# Antibody replacements against a DUF4296 domain-containing protein

Target, from Mucilaginibacter lappiensis: MKNSYSLFTFLILFITSSCHSHNTANVDITEKLRSSPTFNKYLELNIHLANGLKNGTYNYAHLNKTDIRDHNADFVDKLPADQLYTIYASAGMTNTKDYIDTQISLNKYYEQLMKEYPELLGLSIKDRVKLFKKVRILEKNK

Starting Fv, with VH and VL each numbered sequentially: VH: EVKLEESGGGLVQPGGSMKLSCAASGFTFSDFAMDWVRQSPEKGLEWVAEIRSARRNYAIHYAESVKGRFTVSRDDSKSSVYLQMNSLRAEDTGIYYCSGIGFYYWGQGTLVTVSA VL: QVVLTQSPGIMSASPGEKVTITCSASSSVYLLYWFQQKPGTSPKLWIYSASNLISGVPARFRGSGSGTSYSLTISRMEAEDAATYYCQQYSSRFYTFGGGTKLEIK

Here is the predicted structure of the unmutated complex.
């Protein structure tokens, strides 16, 4: 299964170190995100999704799944939820409602994060993913 | 009730430019990809362009026939999607629809005529 | 790029007659949709993912098929079913439409 990794995989790769290390007026965006209920929920949902893919809760077995290679978030913004439930279940996915509902919730929390922390929009996508990964690692080591 | 309303069509000379708009209401516009589809007697329905949601980083895809000449964009604050058409050709003549939510909803279409 | 070939291009049917319209793909497709269009109106999504009727579509309609071969069937033709029907597929980030089948009432 290739290109099966979703927005979760894409989003865990960024780090924001050294941008404005001597700026005394700024609050570190890393620390803002660590204390953000919105980010914590976003992270929780990403971990839930990744675990379900890893442990087979969202099972694609026996589907000849070039058709399902895009079972990541590719269709979540393209189709209404009821079609998504039907299409993915017909392709042989297990626990389809939980998968789709988790993806829809991830969209909402991501949009809310960009609204609450507009400085994130100033980062490249690569840097944004590095930052989220950094914060995730810091939260795991608490 | 979901509504999509296209505007901006009309008569234009070959080589000219035109910008189409589509105003959306009745759904959370920012959650969904939007598409442009055109229709002519010669070619029937032809997909033109897609622009994805913010979560998909506003990724854009074009039909090969329009790539390099057309630019799709969106403004989520206005619930609107746009199609900038440059270097227009006679074969671009047709009714242009915006469509969303898996092609479940379509506007009424706006006529573009490219003629000398 | 996937080419969709619809057959027939045009046909007539009497009220009560069974109608079958086909859509053949040049390679296997993932999402196959059907649209109905009446003159002077926008296309309407009619069937999604080969066989699922959109809400409000009469039960006399049926979609079937997989891989490269798909069909739309009307079990008993009615005058309101006269329209042009298009199949559509999505693959590799591109959509393509079939050429359409114009269905007329006799």
């Amino acid at each position: 299964m290739k290109n099966s990794y979703s927005l979760f995989t894409f989003l865990i790769l960024f780090i924001t170190s050294s941008c404005h290390s001597h700026n005394t007026a700024n609050v570190d965006i890393t620390e803002k995100l660590r204390s953000s209920p919105t980010f914590n929920k976003y992270l929780e949902l990403n971990i839930h999704l990744a675990n379900g893919l890893k442990n087979g809760t969202y099972n694609y077995a026996h589907l000849n799944k070039t058709d399902i290679r895009d079972h990541n978030a590719d269709f979540v913004d393209k189709l209404p939820a009821d079609q998504l439930y039907t299409i993915y279940a017909s392709a042989g996915m297990t626990n389809t409602k939980d998968y789709i509902d988790t993806q829809i919730s991830l969209n909402k929390y991501y949009e809310q994060l960009m609204k609450e922390y507009p400085e994130l929009l100033g980062l490249s996508i690569k840097d944004r993913v590095k930052l989220f990964k950094k914060v995730r690692i810091l939260e795991k080591n608490k | 009730e979901v509504k999509l309303e296209e505007s901006g069509g009309g008569l234009v000379q070959p080589g000219g430019s035109m910008k189409l708009s589509c105003a959306a209401s009745g759904f959370t516009f920012s959650d969904f990809a939007m598409d442009w589809v055109r229709q002519s007697p010669e070619k029937g329905l032809e997909w033109v362009a897609e622009i994805r949601s913010a979560r998909r980083n506003y990724a854009i895809h074009y039909a090969e026939s329009v790539k390099g000449r057309f630019t799709v964009s969106r403004d989520d604050s206005k619930s609107s999607v746009y199609l900038q058409m440059n270097s227009l050709r006679a074969e671009d003549t047709g009714i242009y629809y915006c469509s969303g939510i898996g092609f479940y909803y379509w506007g009424q279409g706006t006529l573009v005529t490219v003629s000398a | 790029q996937v080419v969709l070939t619809q057959s027939p291009g045009i046909m007539s049917a009497s009220p009560g007659e069974k109608v079958t319209i086909t859509c053949s793909a040049s390679s296997s497709v993932y999402l196959l949709y059907w649209f109905q269009q009446k003159p002077g109106t926008s296309p309407k999504l009619w069937i999604y993912s080969a066989s699922n009727l959109i809400s409000g579509v009469p039960a006399r309609f049926r979609g079937s098929g997989s891989g490269t071969s798909y069909s739309l069937t009307i079990s008993r033709m009615e005058a309101e079913d006269a329209a042009t029907y298009y199949c559509q597929q999505y693959s590799s980030r591109f959509y393509t439409f079939g050429g359409g089948t114009k269905l007329e009432i006799k």

All structures and binding effects described here are computer predictions, and none is a laboratory measurement.

## Trial 1: serine in place of VH Arg55

Problem: What does a shorter side chain do in CDR-H2?

Solution: Computed binding goes up, and this design becomes the incumbent, the best so far. Serine gives up arginine's packing against target Leu106 and Tyr110 but still hydrogen-bonds to Asn107. VH Ala54, Arg56 and Asn57 gain contacts with target Glu111, Asn107 and Tyr110 respectively, suggesting that the smaller residue lets the loop settle.

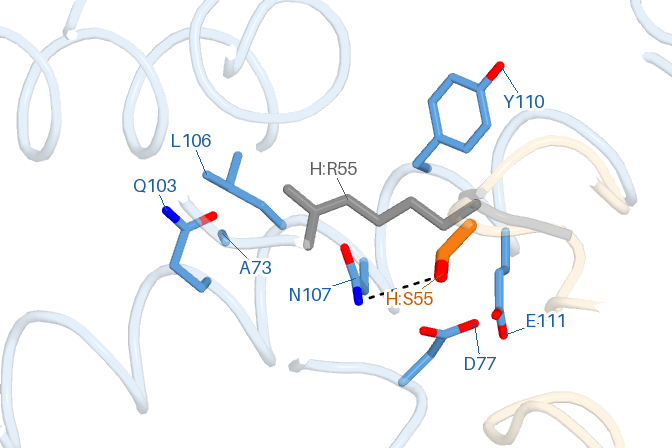
VH Ser55 (orange) replaces arginine (gray) near target Leu106, Asn107 and Tyr110 (blue). Dashes in these pictures mark polar contacts in a single prediction; only those that persist from model to model count as bonds in the text.

## Trial 2: tyrosine in place of VH Phe32

Problem: Does an added hydroxyl matter in CDR-H1?

Solution: It is predicted to be harmless, and the incumbent stays. Either ring only grazes target Asp77 and Leu79, and the hydroxyl finds no partner.

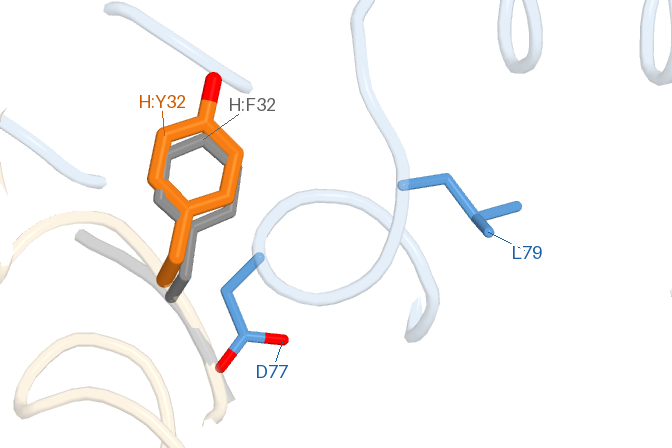
VH Tyr32 replaces phenylalanine beside target Asp77 and Leu79.

## Trial 3: arginine in place of VH Ser55, serine in place of VH Arg56, aspartate in place of VH Tyr104

Problem: How does this combination in CDR-H2 and CDR-H3 fare?

Solution: It is predicted to be harmful and is dropped. Arg55 reaches target Gln103, but position 56 trades hydrogen bonds to target Asn107 and the Ala73 backbone for one to Asp77. Asp104 loses tyrosine's packing on target Pro80 and Gln83. Undoing the first trial probably contributes.

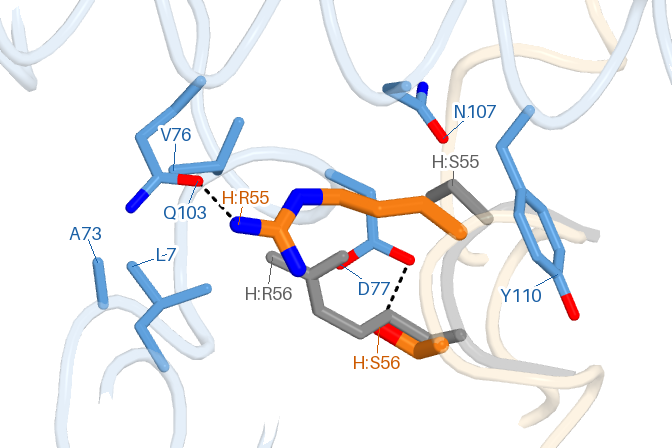
VH Arg55 and Ser56 are shown with target Ala73, Asp77, Gln103 and Asn107.

## Trial 4: leucine in place of VH Phe32, tyrosine in place of VH Arg52, alanine in place of VH Ser53

Problem: What follows from these replacements in CDR-H1 and CDR-H2?

Solution: Computed binding goes down sharply, so the incumbent stands. Tyr52 cannot form arginine's salt bridges to target Asp74 and Asp77, and Ala53 loses serine's hydrogen bonds to Asp77. Leu32 packs against that aspartate, probably a poor substitute for polar partners.

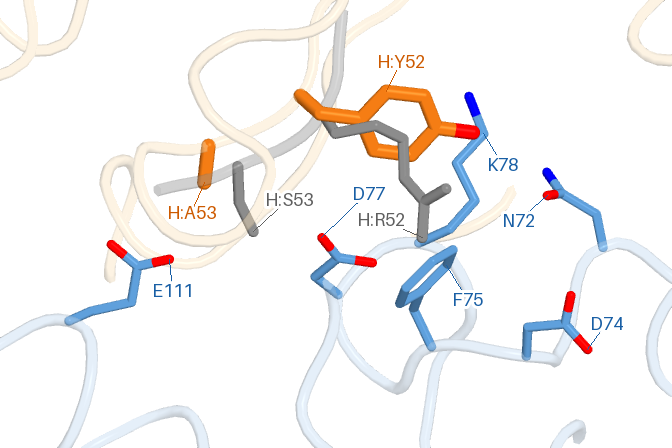
VH Tyr52 and Ala53 appear with target Asp74, Asp77 and Lys78.

## Trial 5: arginine in place of VH Ala33, isoleucine in place of VL Tyr90, tryptophan in place of VL Tyr95

Problem: What happens when CDR-H1 and CDR-L3 change together?

Solution: The set is predicted to be very harmful and is discarded. No reliable pose emerges, so new contacts are unknown. All three original residues touch target Lys78, and Ala33 also bonds backbone to backbone with Asp77. Crowding or charge repulsion around that lysine is a possible cause.

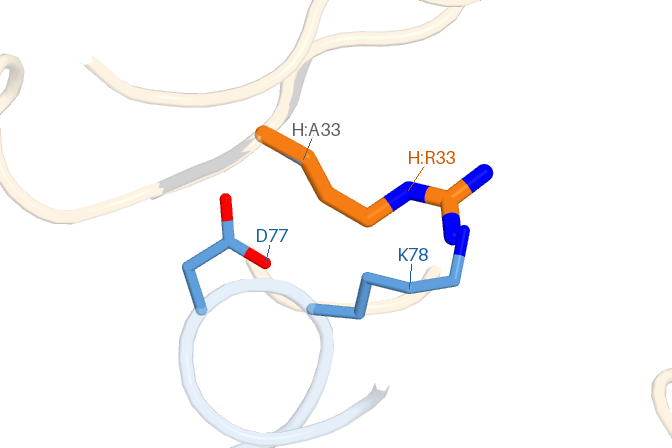
VH Arg33, laid onto the earlier pose, is shown with target Asp77 and Lys78.

## Trial 6: arginine in place of VH Ser55, glutamine in place of VH Ile101, glycine in place of VL Arg93

Problem: How do these replacements in CDR-H2, CDR-H3 and CDR-L3 compare with the incumbent?

Solution: Computed binding goes down, and none is kept. Arg55 makes more contacts than serine, including bonds to target Gln103, yet its neighbours lose their gains from the first trial. Polar Gln101 only brushes target Pro80, where isoleucine packs. Position 93 has no lasting contact either way.

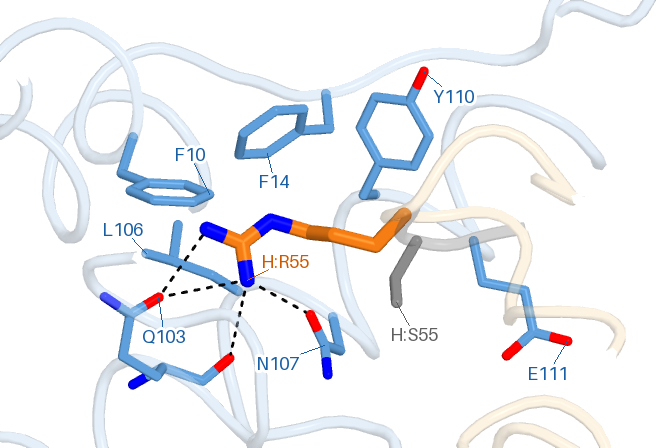
VH Arg55 replaces serine near target Gln103, Leu106, Asn107 and Tyr110.

## Trial 7: lysine in place of VH Ala33, asparagine in place of VH Ser55, methionine in place of VL Tyr30, serine in place of VL Tyr48

Problem: What comes of altering three loops and the VL framework?

Solution: The combination is predicted to be very harmful and is set aside. The complex cannot be placed with confidence. In the incumbent, Tyr30 packs on target Ile68 and Ile87, and Tyr48 on Gln83 and Thr86. Another long, positive residue at VH 33, beside target Lys78, is one suspect among several.

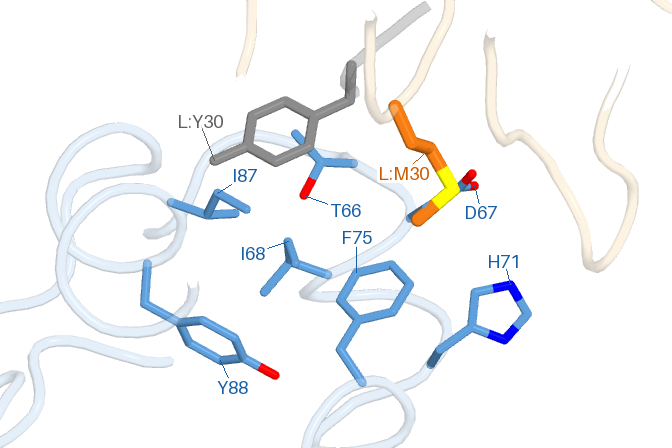
VL Met30, overlaid on the earlier pose, appears with target Ile68, Phe75 and Ile87.

## Trial 8: arginine in place of VL Tyr48

Problem: What does this framework replacement do alone?

Solution: Computed binding goes down steeply, and tyrosine stays. Arginine still touches target Gln83 but loses the packing and hydrogen bond with Thr86. VL Ser49 and Tyr90 also lose packing on target Ile87 and Lys78. The rigid ring and its hydroxyl appear to steady VL against this helix.

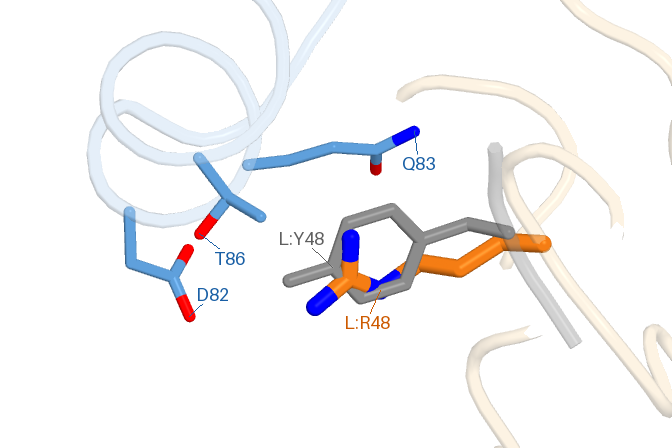
VL Arg48 replaces tyrosine near target Asp82, Gln83 and Thr86.

## Trial 9: tyrosine in place of VH Phe32, valine in place of VH Ala54, VH Ile101 and VL Tyr30

Problem: How does this set, spanning four loops, fare?

Solution: It is predicted to be helpful and becomes the incumbent. Val54 keeps its contact with target Glu111 and adds Met114, a suitably nonpolar partner. Val101 still packs on target Pro80, while Val30 shifts from target Ile68 and Ile87 to Asp67 and Phe75. Tyr32 makes no predicted difference alone, so the valines are likelier contributors, though none is isolated.

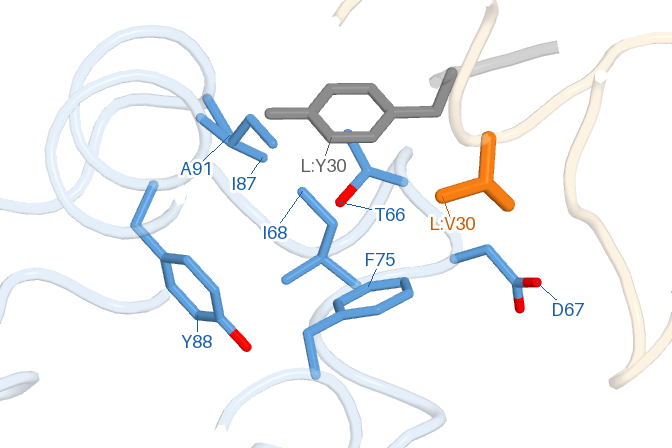
VL Val30 replaces tyrosine among target Asp67, Ile68, Phe75 and Ile87.

## Trial 10: phenylalanine in place of VL Arg93

Problem: What does exchanging a charge for a ring do in CDR-L3?

Solution: Computed binding holds level, leaving the incumbent in place. Arginine skims target His71 and phenylalanine skims Asp74, so little seems to depend on either.

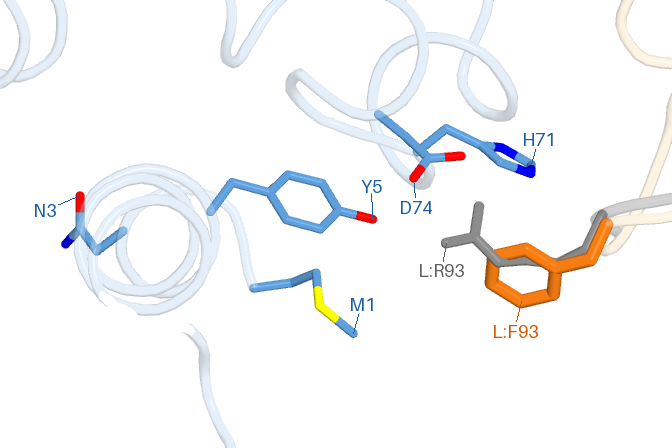
VL Phe93 replaces arginine near target His71 and Asp74.

## Trial 11: glutamate in place of VH Gly102, arginine in place of VH Tyr104, proline in place of VL Val30

Problem: What do these CDR-H3 and CDR-L1 replacements bring?

Solution: They are predicted to be harmful and are not kept. Glu102 retains the backbone bond to target Lys78 and adds packing, but VH Ala33 loses packing on target Asp77 and Lys78, perhaps through crowding. Arg104 bonds to target Gln83 while giving up Pro80 and Asp82, and Pro30 trades target Phe75 for His71.

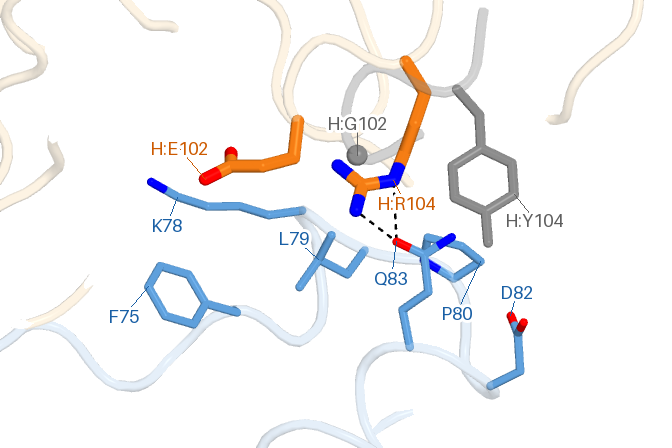
VH Glu102 and Arg104 are drawn with target Lys78, Pro80 and Gln83.

## Trial 12: aspartate in place of VH Asn57, asparagine in place of VH Tyr104, phenylalanine in place of VL Arg93

Problem: What is the net effect across CDR-H2, CDR-H3 and CDR-L3?

Solution: The set is predicted to be harmless, and the incumbent remains. Asp57 turns a hydrogen bond with target Arg128 into a salt bridge, while Asn104 largely withdraws from target Pro80, Asp82 and Gln83. Phe93 again stays peripheral. The effects may cancel, or each may be small.

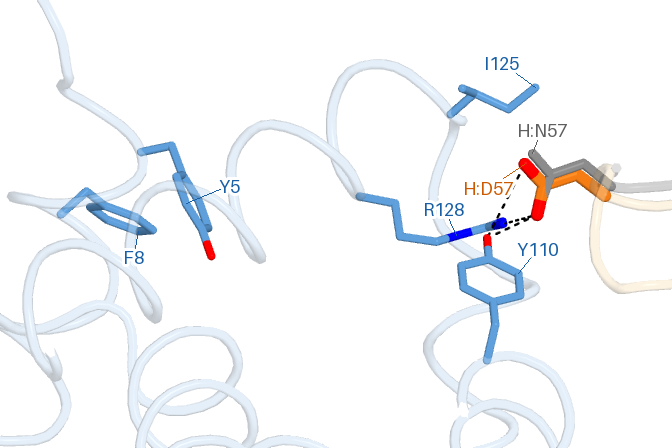
VH Asp57 replaces asparagine beside target Tyr110, Ile125 and Arg128.

## Trial 13: leucine in place of VH Tyr32, tryptophan in place of VH Gly102, leucine in place of VL Tyr48

Problem: How do nonpolar replacements in CDR-H1, CDR-H3 and the framework fare?

Solution: Computed binding goes far down, and the set is dropped. The pose shifts. Leu32 meets target Asp77, and bulky Trp102 packs along target Lys78 to Pro80 without glycine's backbone bond. Leu48 loses target Thr86, as arginine does at that position, which could explain much of the decline.

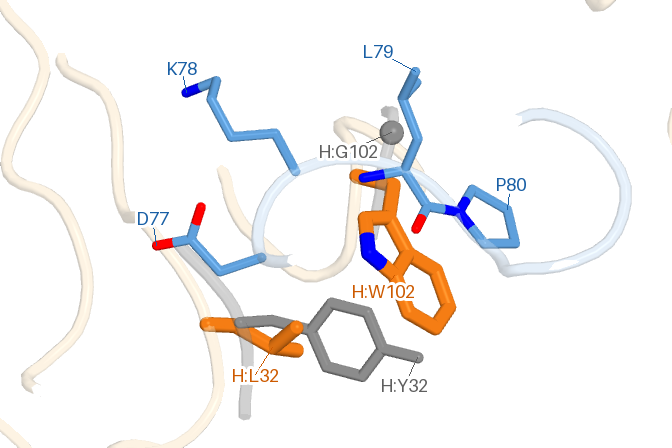
VH Trp102 and Leu32 appear beside target Asp77, Lys78, Leu79 and Pro80.

## Trial 14: lysine in place of VH Ser53, alanine in place of VL Ser49, leucine in place of VL Arg93, tyrosine in place of VL Phe94

Problem: What results from combining these CDR-H2, CDR-L2 and CDR-L3 replacements?

Solution: They are predicted to be very harmful, so the incumbent holds. Lys53 forms salt bridges with target Asp77 and Glu111, but the hydrogen bonds to Asp77 from serine and the VH Ala33 backbone disappear. Ala49 still packs on target Ile87, and Leu93 and Tyr94 make no stable contact. Close hydrogen bonding to Asp77 may matter more than added charge.

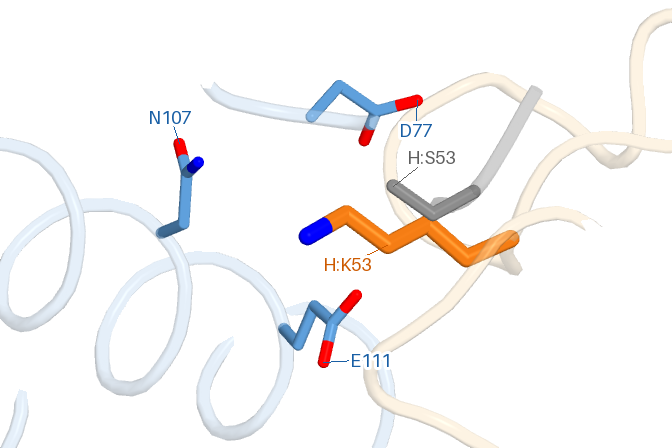
VH Lys53 replaces serine near target Asp77 and Glu111.

## Trial 15: glycine in place of VL Arg93

Problem: What does removing this CDR-L3 side chain do?

Solution: Computed binding is essentially unchanged, as is the incumbent. VL positions 93 and 90 lose touch with target His71, apparently at little cost. The decline in trial 6 therefore more likely comes from its VH replacements.

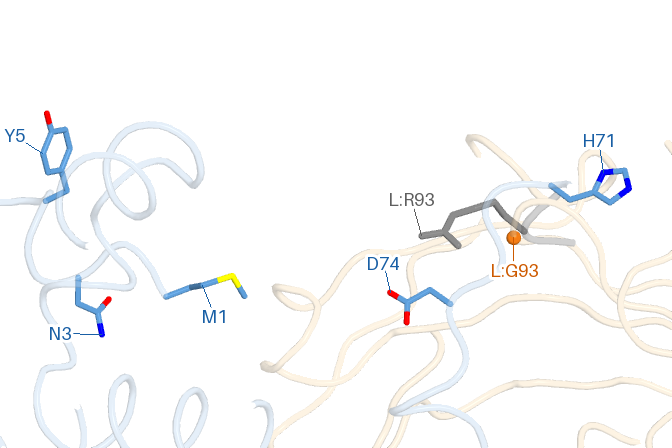
VL Gly93 replaces arginine near target His71 and Asp74.

## Trial 16: threonine in place of VH Ser53, serine in place of VH Tyr104, leucine in place of VL Tyr33

Problem: Where do these CDR-H2, CDR-H3 and CDR-L1 replacements lead?

Solution: Together they are predicted to be helpful, giving a new incumbent. Thr53 adds a methyl group while preserving serine's hydrogen bonds to target Asp77. Ser104 and Leu33 give up the tyrosines' contacts around target Gln83, and VH Ser55 loses its bond to target Asn107. These contacts do not explain the gain.

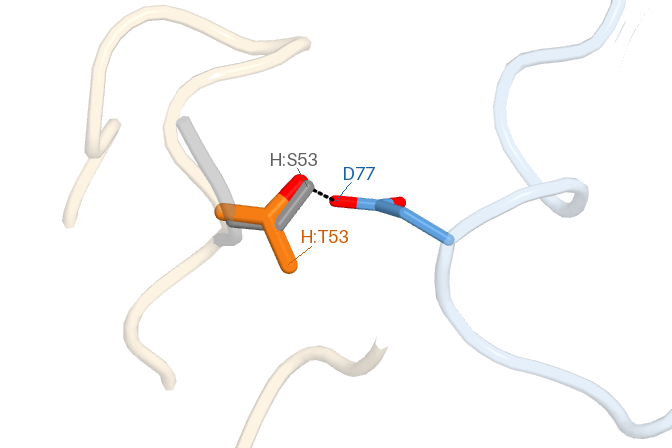
VH Thr53 replaces serine beside target Asp77.

## Trial 17: arginine in place of VH Tyr32, proline in place of VH Gly102, phenylalanine in place of VL Leu31, threonine in place of VL Asn52

Problem: How does the incumbent respond to changes in CDR-H1, CDR-H3, CDR-L1 and CDR-L2?

Solution: Computed binding goes down heavily, and none is retained. Arg32 bonds to the target backbone at Val76, Asp77 and Leu79, but Pro102, which has no amide hydrogen, loses the backbone bond to Lys78. Phe31 loses target Phe75. Position 52 still only grazes target Thr86, while VL Tyr48 loses its hydrogen bond there. Several losses may share the blame.

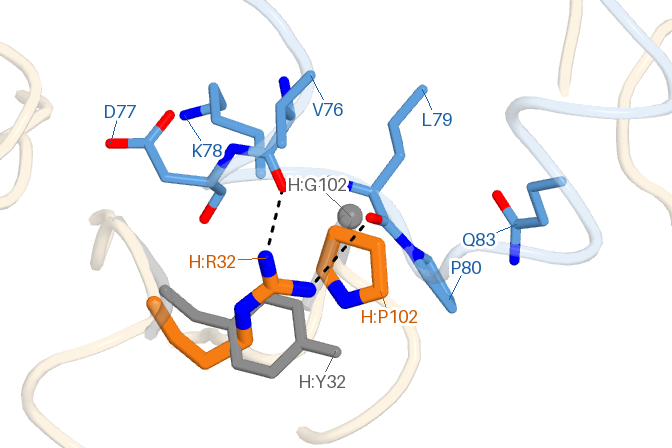
VH Arg32 and Pro102 are shown along target Val76 to Pro80.

## The final design and what the target wants

The best design comes from trial 16, with predicted binding far above the start and a confidently modelled interface. It carries VH Tyr32, Thr53, Val54, Ser55, Val101 and Ser104, with VL Val30 and Leu33.

Final sequence: VH: EVKLEESGGGLVQPGGSMKLSCAASGFTFSDYAMDWVRQSPEKGLEWVAEIRTVSRNYAIHYAESVKGRFTVSRDDSKSSVYLQMNSLRAEDTGIYYCSGVGFSYWGQGTLVTVSA VL: QVVLTQSPGIMSASPGEKVTITCSASSSVVLLLWFQQKPGTSPKLWIYSASNLISGVPARFRGSGSGTSYSLTISRMEAEDAATYYCQQYSSRFYTFGGGTKLEIK

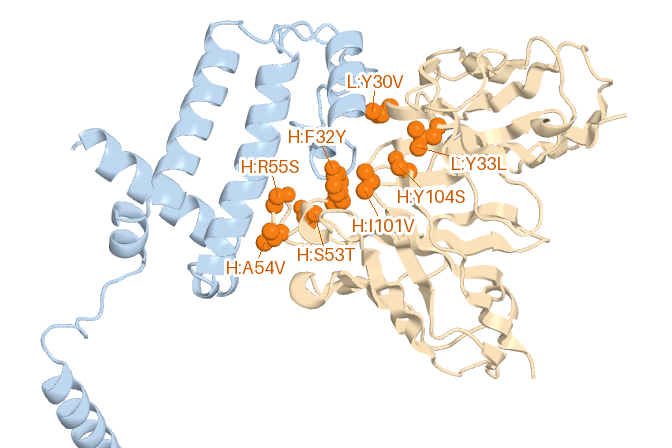
The final complex shows the target in pale blue, the binder in pale orange and the changed side chains as orange spheres.

The predictions favor a close polar fit around target Asp74, Asp77 and Lys78. VH Arg52 pairs with the aspartates, and a small hydroxyl side chain at VH 53 bonds to Asp77. VH Glu50, VL Tyr90 and VL Tyr95 hold Lys78, while small VH Ala33 and Gly102 bond to the target backbone.

Around this core, they favor tyrosine at VL 48 against target Thr86, and serine over arginine at VH 55. The best design also has compact nonpolar residues at VH 54, VH 101 and VL 30, facing target Met114, Pro80 and Phe75. VL 93 tolerates very different side chains, and VH 104 does not need a ring.

The predictions argue against replacing VL Tyr48. They also discourage enlarging VH Ala33 or Gly102 and giving up the hydrogen bonds at VH 53, although that evidence comes only from combined replacements.